Scientist: The target is an acyl-CoA thioesterase from Candidatus Lokiarchaeota. The site is an exposed strand with its neighbouring strands, loops and helix, and the binder is a 94-residue minibinder.

Target sequence: MLIEKEQKVIDTLLNTEDFKEIEVRVDDTDLMQVVHANKYLNYFDDGFISFITKLKKNAGELTRKGIVFPVRKVEIEYLNSATFGDTIIVHTRFLKIGNTSMTLTMDCYKGIKSKDKLCVKGIVIRLIMDMNTNKLIKVTEFFSDIV

Starting binder: GLRVRLIIEYLYPGFIDEPFDSYEFEDDEVDNDITEMIILLDIFGNKFEFVVTPDEVVVVLPPPGATVTRDGDEVTVTTPSSPKLIVTVRPRPR

Modelled complex:
């Protein structure tokens, strides 16, 4: 019974995806009119918030309760540039569900009407931490309410 | 072709001490020309930046007071602000 619920949580997480649209701002770009490489870290943050919102998690409420999602590791491959006026689409999915870690793919596309061109491939590992206890939270327990 | 990868790893010593995986990001086996920029950040504000090509490791502006030593193509960086942290970087195997 508990094993079946845990597996249902895992299956639901693996089948969830999100597409977050972000308008590139002038301040996102350098004098070369190209989105600054480090700005994609902010796009990943925005995509992550959108993703957990789809999974019934309100980031503001969690922050007030002392629940945070520290980044453990980021891997970014830069494939094509984006410029001011582009719309970035952050496509978020689970790549792997660890015991206390979430490994997410966060691919960034640009396009006028759809994801036309892959700009960035991202892999982001986040933890789930209770700042009140300084302990990590099991992913399947944290998301047990989505089933 | 030349591919560039940025790797940022956050070091949480004493905070997260379990080895949660030896997960490795997969690369195309035929792509041996990857240049990686590696940024390691610790909770004391130290930032370790490296550019790693197939042939060498370049240290990009080490932390103040850091000691940089080389042994062949391997680079080791230490800092007095985190004396137990020894950062060793080498080029990817060909």
């Amino acid at each position: 019974m508990l094993i079946e619920k845990e597996q249902k949580v895992i299956d639901t997480l693996l089948n969830t995806e999100d597409f977050k649209e972000i308008e590139v701002r002038v301040d996102d770009t350098d004098l070369m009119q190209v989105v600054h490489a480090n700005k994609y870290l902010n796009y990943f943050d925005d995509g992550f918030i959108s993703f957990i919102t789809k999974l019934k998690k309100n980031a503001g409420e969690l922050t007030r309760k002392g629940i945070v999602f520290p980044v453990r590791k980021v891997e970014i491959e830069y494939l094509n540039s984006a410029t001011f006026g582009d719309t970035i689409i952050v496509h978020t999915r689970f790549l792997k569900i660890g015991n206390t870690s979430m490994t997410l793919t966060m691919d960034c596309y640009k396009g006028i009407k759809s994801k036309d061109k892959l700009c960035v491939k991202g892999i982001v590992i986040r933890l789930i931490m209770d700042m009140n206890t300084n302990k990590l939270i099991k992913v399947t327990e944290f998301f047990s309410d989505i089933v | 072709g030349l591919r560039v990868r940025l790797i940022i790893e956050y070091l949480y010593p004493g905070f997260i001490d379990e080895p949660f995986d030896s997960y490795e990001f997969e690369d195309d086996e035929v792509d041996n020309d990857i240049t990686e920029m590696i940024i390691l950040l610790d909770i004391f504000g130290n930032k370790f930046e490296f550019v790693v090509t197939p042939d060498e490791v370049v240290v990009v502006l080490p932390p103040p007071g850091a000691t940089v030593t080389r042994d062949g193509d391997e680079v080791t960086v230490t800092t007095p602000s985190s004396p137990k942290l020894i950062v060793t970087v080498r080029p990817r195997p060909r």

How do they meet?

Colleague: The binder's first strand pairs with the target strand around Arg72 to Ile76, and the following binder loop lies across nearby side chains. All structures and binding outcomes here are computed predictions, not measurements.

Scientist: The start is our working design, and every replacement is in the binder. Are Tyr23Met and Phe25Tyr worth making?

Colleague: Not for binding; little change is expected, so the working design stays. Tyr23 only grazes target Leu95, whereas Met23 rests on target Ile125. Position 25 keeps target Ile123 but loses target Glu75. The binder shifts and picks up contacts elsewhere, which may compensate.

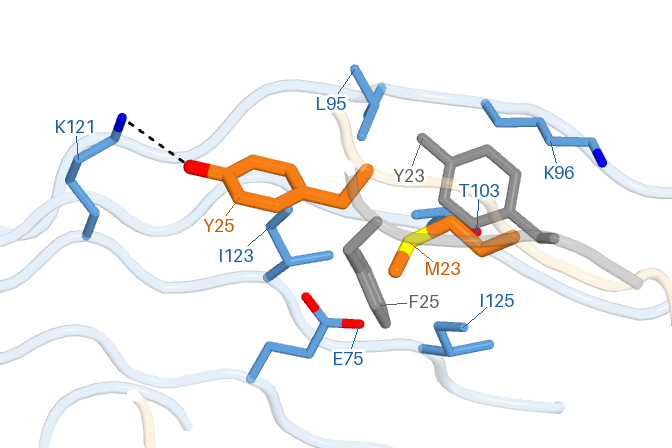
Tyr23Met and Phe25Tyr, with old side chains gray, new ones orange, and target residues including Glu75, Leu95, Ile123 and Ile125 blue. In every panel, a dashed line is a polar contact in that particular model; the description keeps to bonds found in a majority of the models.

Scientist: Is the variant with Val4Asp, Ile7His and Phe25Lys expected to bind less well than the working design?

Colleague: Yes, weaker binding is predicted. Strand residue Val4 has little target contact, but Ile7 and loop residue Phe25 lie against target Glu75, with Phe25 also on target Ile123. The variant has no reliable placement, perhaps because polar groups replace so much nonpolar surface.

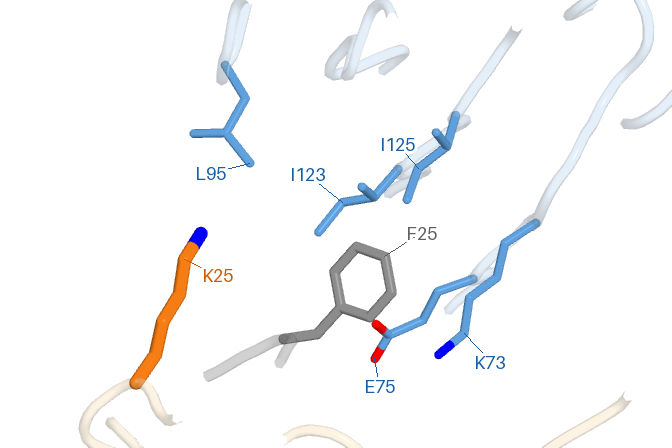
Phe25Lys overlaid on the earlier pose, near target Glu75 and Ile123.

Scientist: Are Tyr10Ser, Phe20Tyr and Phe25Leu an upgrade?

Colleague: No, a predicted downgrade. In the working design, Tyr10 covers target Val71 and Arg72, Phe20 covers target Arg72 and Ile125, and Phe25 covers target Glu75 and Ile123. Serine and leucine would plausibly fill less space, though the new contacts are too uncertain to describe.

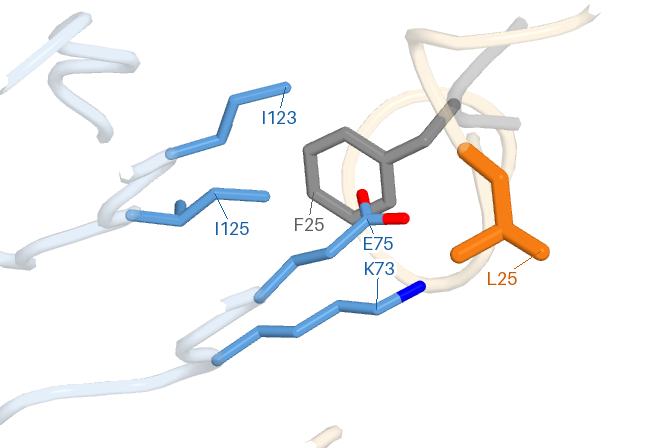
Phe25Leu beside target Glu75, Ile123 and Ile125.

Scientist: Briefly: Glu9Lys, Glu18His and Phe20Leu, and binding?

Colleague: They are predicted to impair it. Glu9 forms a salt bridge with target Arg72, which Phe20 also touches, while Glu18 brushes target Thr100. The trial changes both charge and shape around that arginine, but without a dependable bound structure, no single replacement can be blamed.

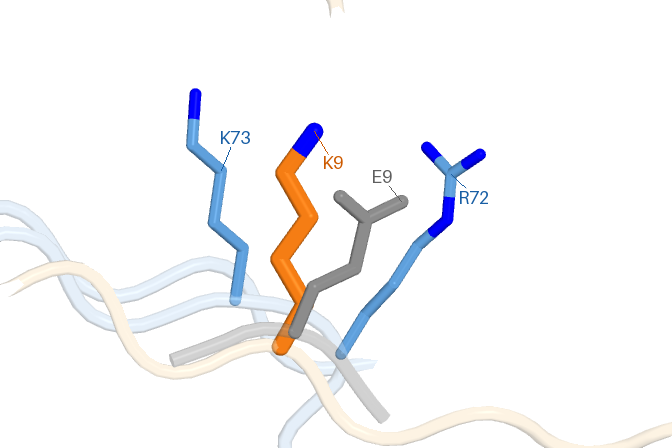
Glu9Lys beside target Arg72 and Lys73.

Scientist: Which direction does binding move with Ile8Met and Tyr12Met?

Colleague: Downward, in the prediction. Ile8 touches target Leu41 and pairs its backbone with target Val74. Tyr12 hydrogen-bonds to the backbone of target Val71 and leans on target Arg72. Where the methionines sit is unclear; their flexibility may serve less well than a branched strand residue and a rigid ring.

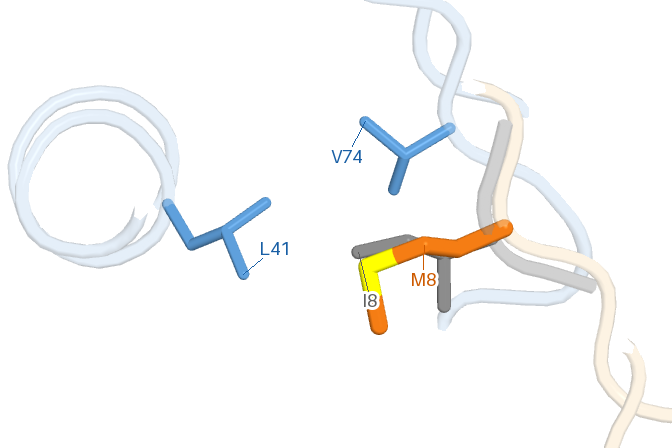
Ile8Met beside target Leu41 and Val74.

Scientist: I'm thinking about Glu9Asp, Phe15Leu and Asp21Glu. Worth it?

Colleague: Not for binding; it is expected to stay about level. Asp9 keeps the salt bridge to target Arg72 and adds one to target Lys73. Position 15 moves from target Met129 to target Leu136, and position 21 loses its bridge to target Lys96. With new contacts from binder Ser22 and Tyr23, gains and losses may cancel. The start remains the working design.

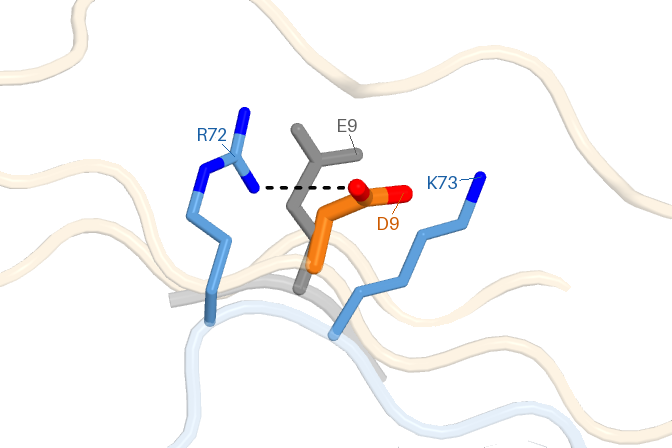
Glu9Asp beside target Arg72 and Lys73.

Scientist: Would Ile8Glu with Phe20Gln be expected to bind less well?

Colleague: Yes, weaker binding is expected, and no trustworthy arrangement emerges. Ile8 meets target Leu41, and Phe20 meets target Ile125. Those hydrocarbon partners probably offer glutamate and glutamine little in return for shedding water.

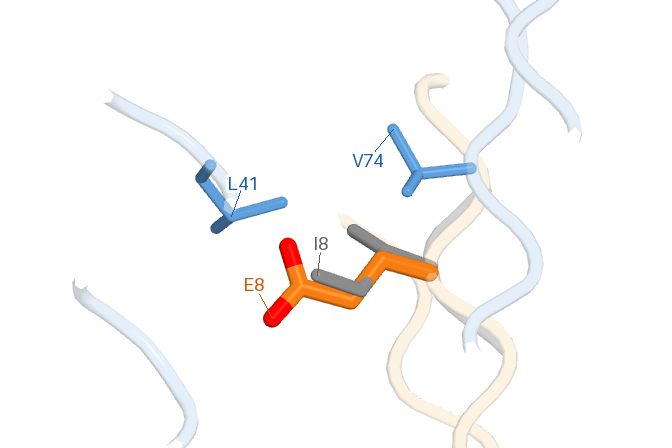
Ile8Glu beside target Leu41 and Val74.

Scientist: Is the trial with Val4Leu, Arg5Tyr and Phe25Trp an upgrade?

Colleague: No, it is modelled as a downgrade. Tyrosine cannot reproduce Arg5's salt bridge with target Glu77, tryptophan may crowd Phe25's place on target Ile123, and leucine favors strands less than valine does. These are only possibilities, since the variant's position is unresolved.

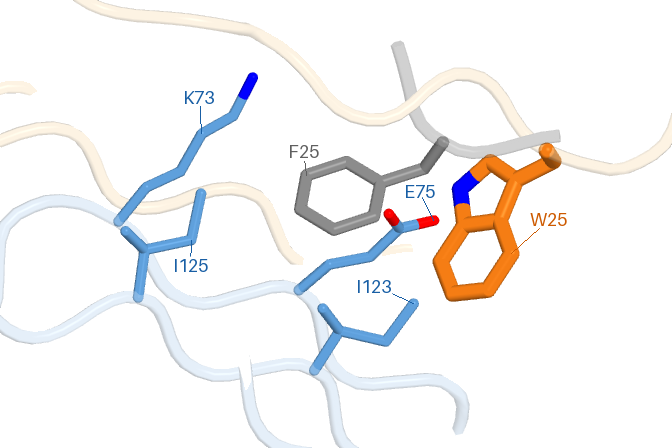
Phe25Trp overlaid on the earlier pose, near target Glu75 and Ile123.

Scientist: In brief, what do Phe15Leu, Phe20Val and Arg92Glu do to binding?

Colleague: They are predicted to improve it, and this becomes the working design. Leu15 keeps target Met129 and adds target Leu136, while the smaller Val20 still reaches target Arg72 and Ile125. Binder Tyr12 moves off that arginine onto target Pro70 and Val71, and binder Asp17 gains a salt bridge to it.

Arg92 has no steady contact, whereas Glu92 sits near the like charge of target Glu77, which loses its bridge to binder Arg5. A better loop fit may outweigh that cost, but the trial does not separate the replacements.

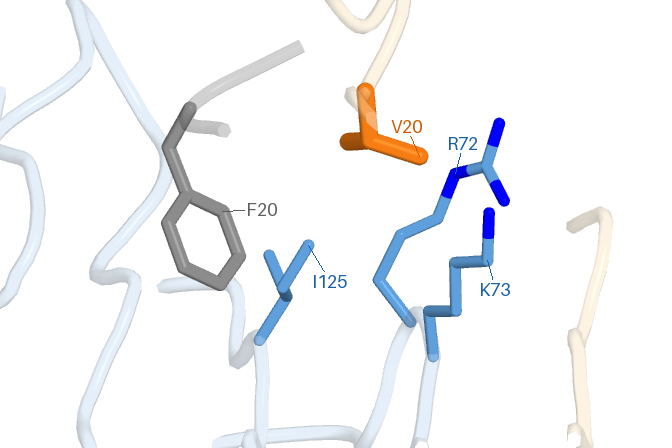
Phe20Val near target Arg72, Lys73 and Ile125, with the old binder overlaid on the new pose.

Scientist: Which way does binding go with Tyr23Glu and Asp27Leu?

Colleague: Downward, as computed. In the working design, Tyr23 now spans target Leu95, Thr103 and Ile123 and makes a backbone hydrogen bond to target Glu75. Glu23 retains only the leucine contact. Leu27 settles on target Glu77, which Asp27 hardly reaches, but binder Asp17 loses its salt bridge. Losing the ring's broad coverage is one plausible cause.

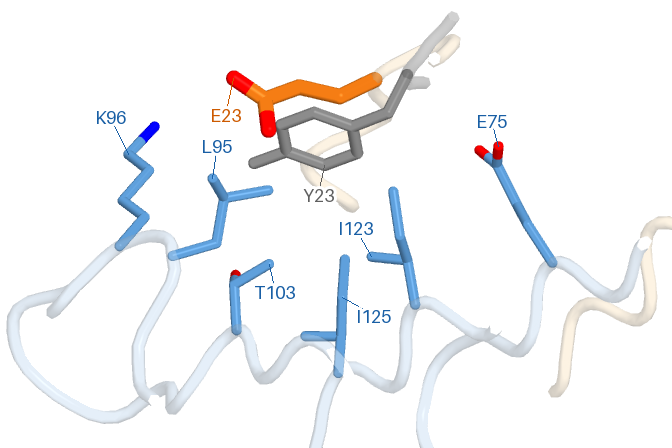
Tyr23Glu beside target Glu75, Leu95, Thr103 and Ile123.

Scientist: Would Ile8Leu, Tyr12Gln and Glu92Val be worthwhile?

Colleague: Probably not; binding is predicted to fall sharply, with no credible docking. Val92 removes the like charge near target Glu77. However, glutamine lacks the ring that Tyr12 lays on target Pro70, Val71 and Leu127, and leucine may support the pairing with target Val74 less well than Ile8.

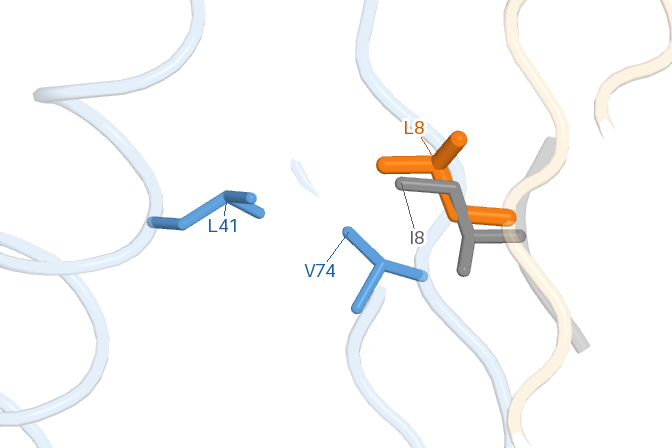
Ile8Leu beside target Leu41 and Val74.

Scientist: Is the variant with Arg5Met, Leu6Lys and Phe25Ile expected to bind less well?

Colleague: Yes, much weaker binding is predicted. Arg5 now bridges to target Glu75, Leu6 lies on target Ile76 and Tyr78, and Phe25 spreads over target Glu75 to Glu77, Lys121 and Ile123. The new geometry is uncertain, but removing a salt bridge, charging a nonpolar contact and losing a ring could each hurt.

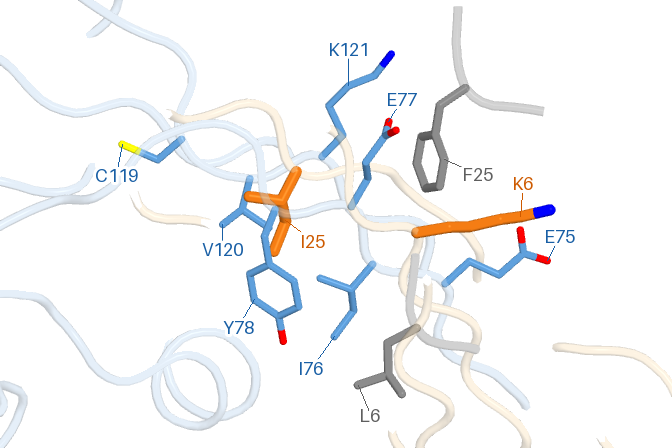
Phe25Ile and Leu6Lys overlaid on the earlier pose, near target Glu75, Ile76, Tyr78 and Lys121.

Scientist: Is Leu6Asn with Asp17Ile an upgrade over the working design?

Colleague: No, a large predicted downgrade, without a well-defined complex. Asparagine is probably a poor substitute for Leu6 against target Ile76 and Tyr78, and isoleucine cannot keep Asp17's salt bridge to target Arg72. Either loss might dominate.

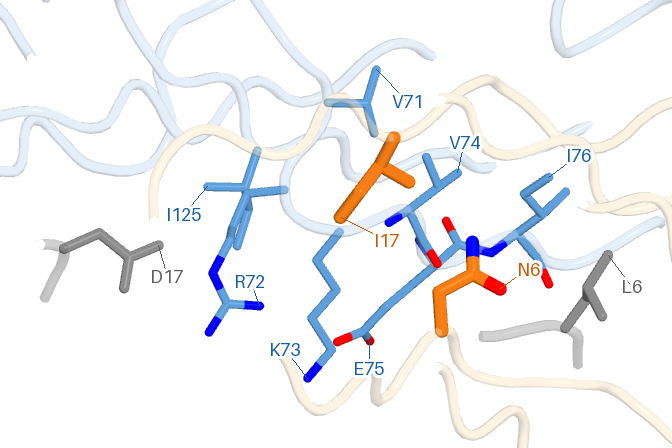
Leu6Asn and Asp17Ile overlaid on the earlier pose, near target Arg72 and Ile76.

Scientist: Briefly, how do Arg5Val, Glu9Tyr and Asp17Gln affect binding?

Colleague: They impair it, by prediction. Position 5 trades its bridge with target Glu75 for contact with target Glu77. Positions 9 and 17 both lose bridges to target Arg72, although Tyr9 hydrogen-bonds to target Lys73. Giving up all these charge pairs together may cost more than the new contacts return.

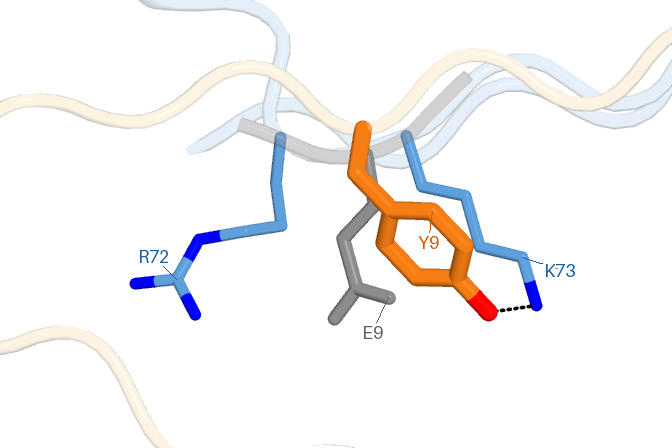
Glu9Tyr beside target Arg72 and Lys73.

Scientist: Which direction does binding move with Glu9Lys and Leu40Asn?

Colleague: Strongly upward in the prediction, so both enter the working design. Lys9 keeps contact with target Lys73 but gives up Glu9's bridge to target Arg72. Position 40, in the second strand, goes from skimming target Leu41 to skimming target Asn38. Binder Arg3 and Asn32 gain contact with target Leu79, and binder Tyr10 with target Arg72, while binder residues 21 to 23 lose hydrogen bonds.

These contacts do not readily explain so large a gain. Glu9Lys also appears in an earlier, unfavorable trial, so the accompanying changes seem to matter.

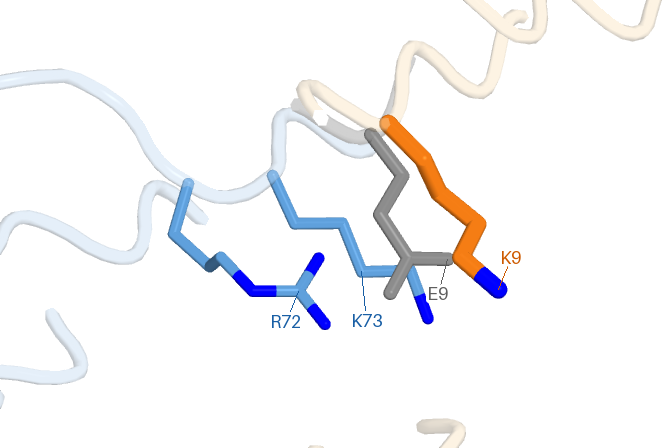
Glu9Lys beside target Arg72 and Lys73.

Scientist: What about Tyr12Trp with Ile34Lys? Worth it?

Colleague: Probably not; a steep fall in binding is predicted, so neither is kept. Tyr12 fits against target Pro70 and Val71 with a hydrogen bond that tryptophan may not reproduce. Loop residue Ile34 rests on target Tyr78, Leu79 and Asn80, where a charge may be costly. The variant cannot be placed reliably.

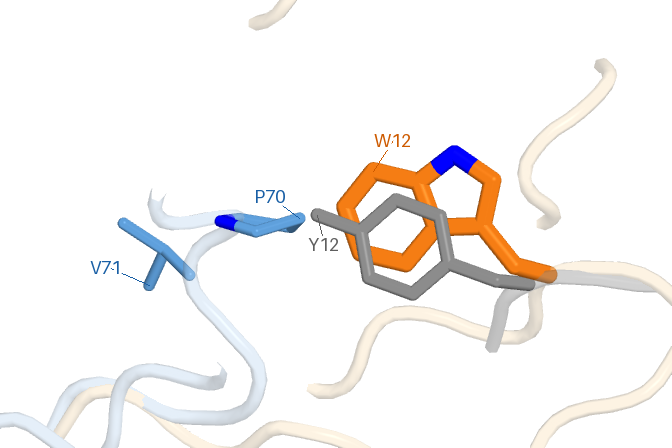
Tyr12Trp overlaid on the earlier pose, near target Pro70 and Val71.

Scientist: Which design comes out best overall?

Colleague: The one carrying Glu9Lys, Phe15Leu, Phe20Val, Leu40Asn and Arg92Glu. It is predicted to bind far better than the start, with a confidently modelled interface.

Final binder: GLRVRLIIKYLYPGLIDEPVDSYEFEDDEVDNDITEMIINLDIFGNKFEFVVTPDEVVVVLPPPGATVTRDGDEVTVTTPSSPKLIVTVRPEPR

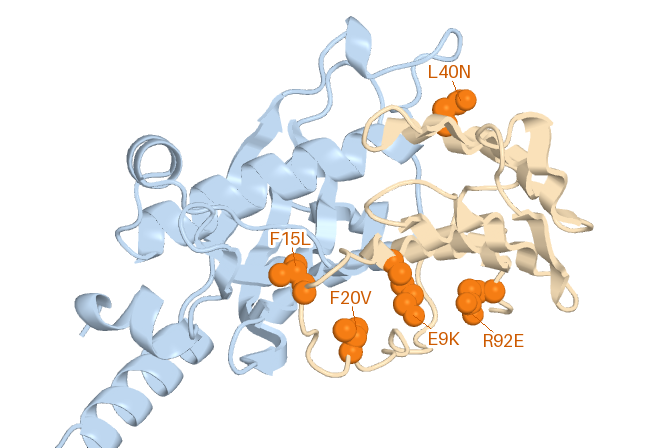
The final complex, with the target pale blue, the binder pale orange and side chains that differ from the start as orange spheres.

Scientist: So what does this target want from a binder?

Colleague: The predictions favor a paired strand, with binder Val4, Leu6, Ile8 and Tyr10 bonding backbone to backbone with target Tyr78, Ile76, Val74 and Arg72 and supplying nonpolar or aromatic side chains. In the binder's loops, they favor tyrosine at 12 and 23, phenylalanine at 25, and isoleucine at 34 near target Leu79. Smaller nonpolar residues suffice at 15 and 20.

Complementary charges surround that core: binder Arg3 and Arg5 meet target Glu77 and Glu75, and binder Asp17, Asp21 and Asp31 meet target Arg72, Lys96 and Lys117. Position 9 need not be acidic.

The predictions disfavor combinations that put charged or strongly polar residues at 6, 8, 23, 25 or 34, swap Ile8 or Tyr12 even for similar residues, or remove the charge at 5 or 17. Because every trial changes several positions, each of these preferences remains an inference.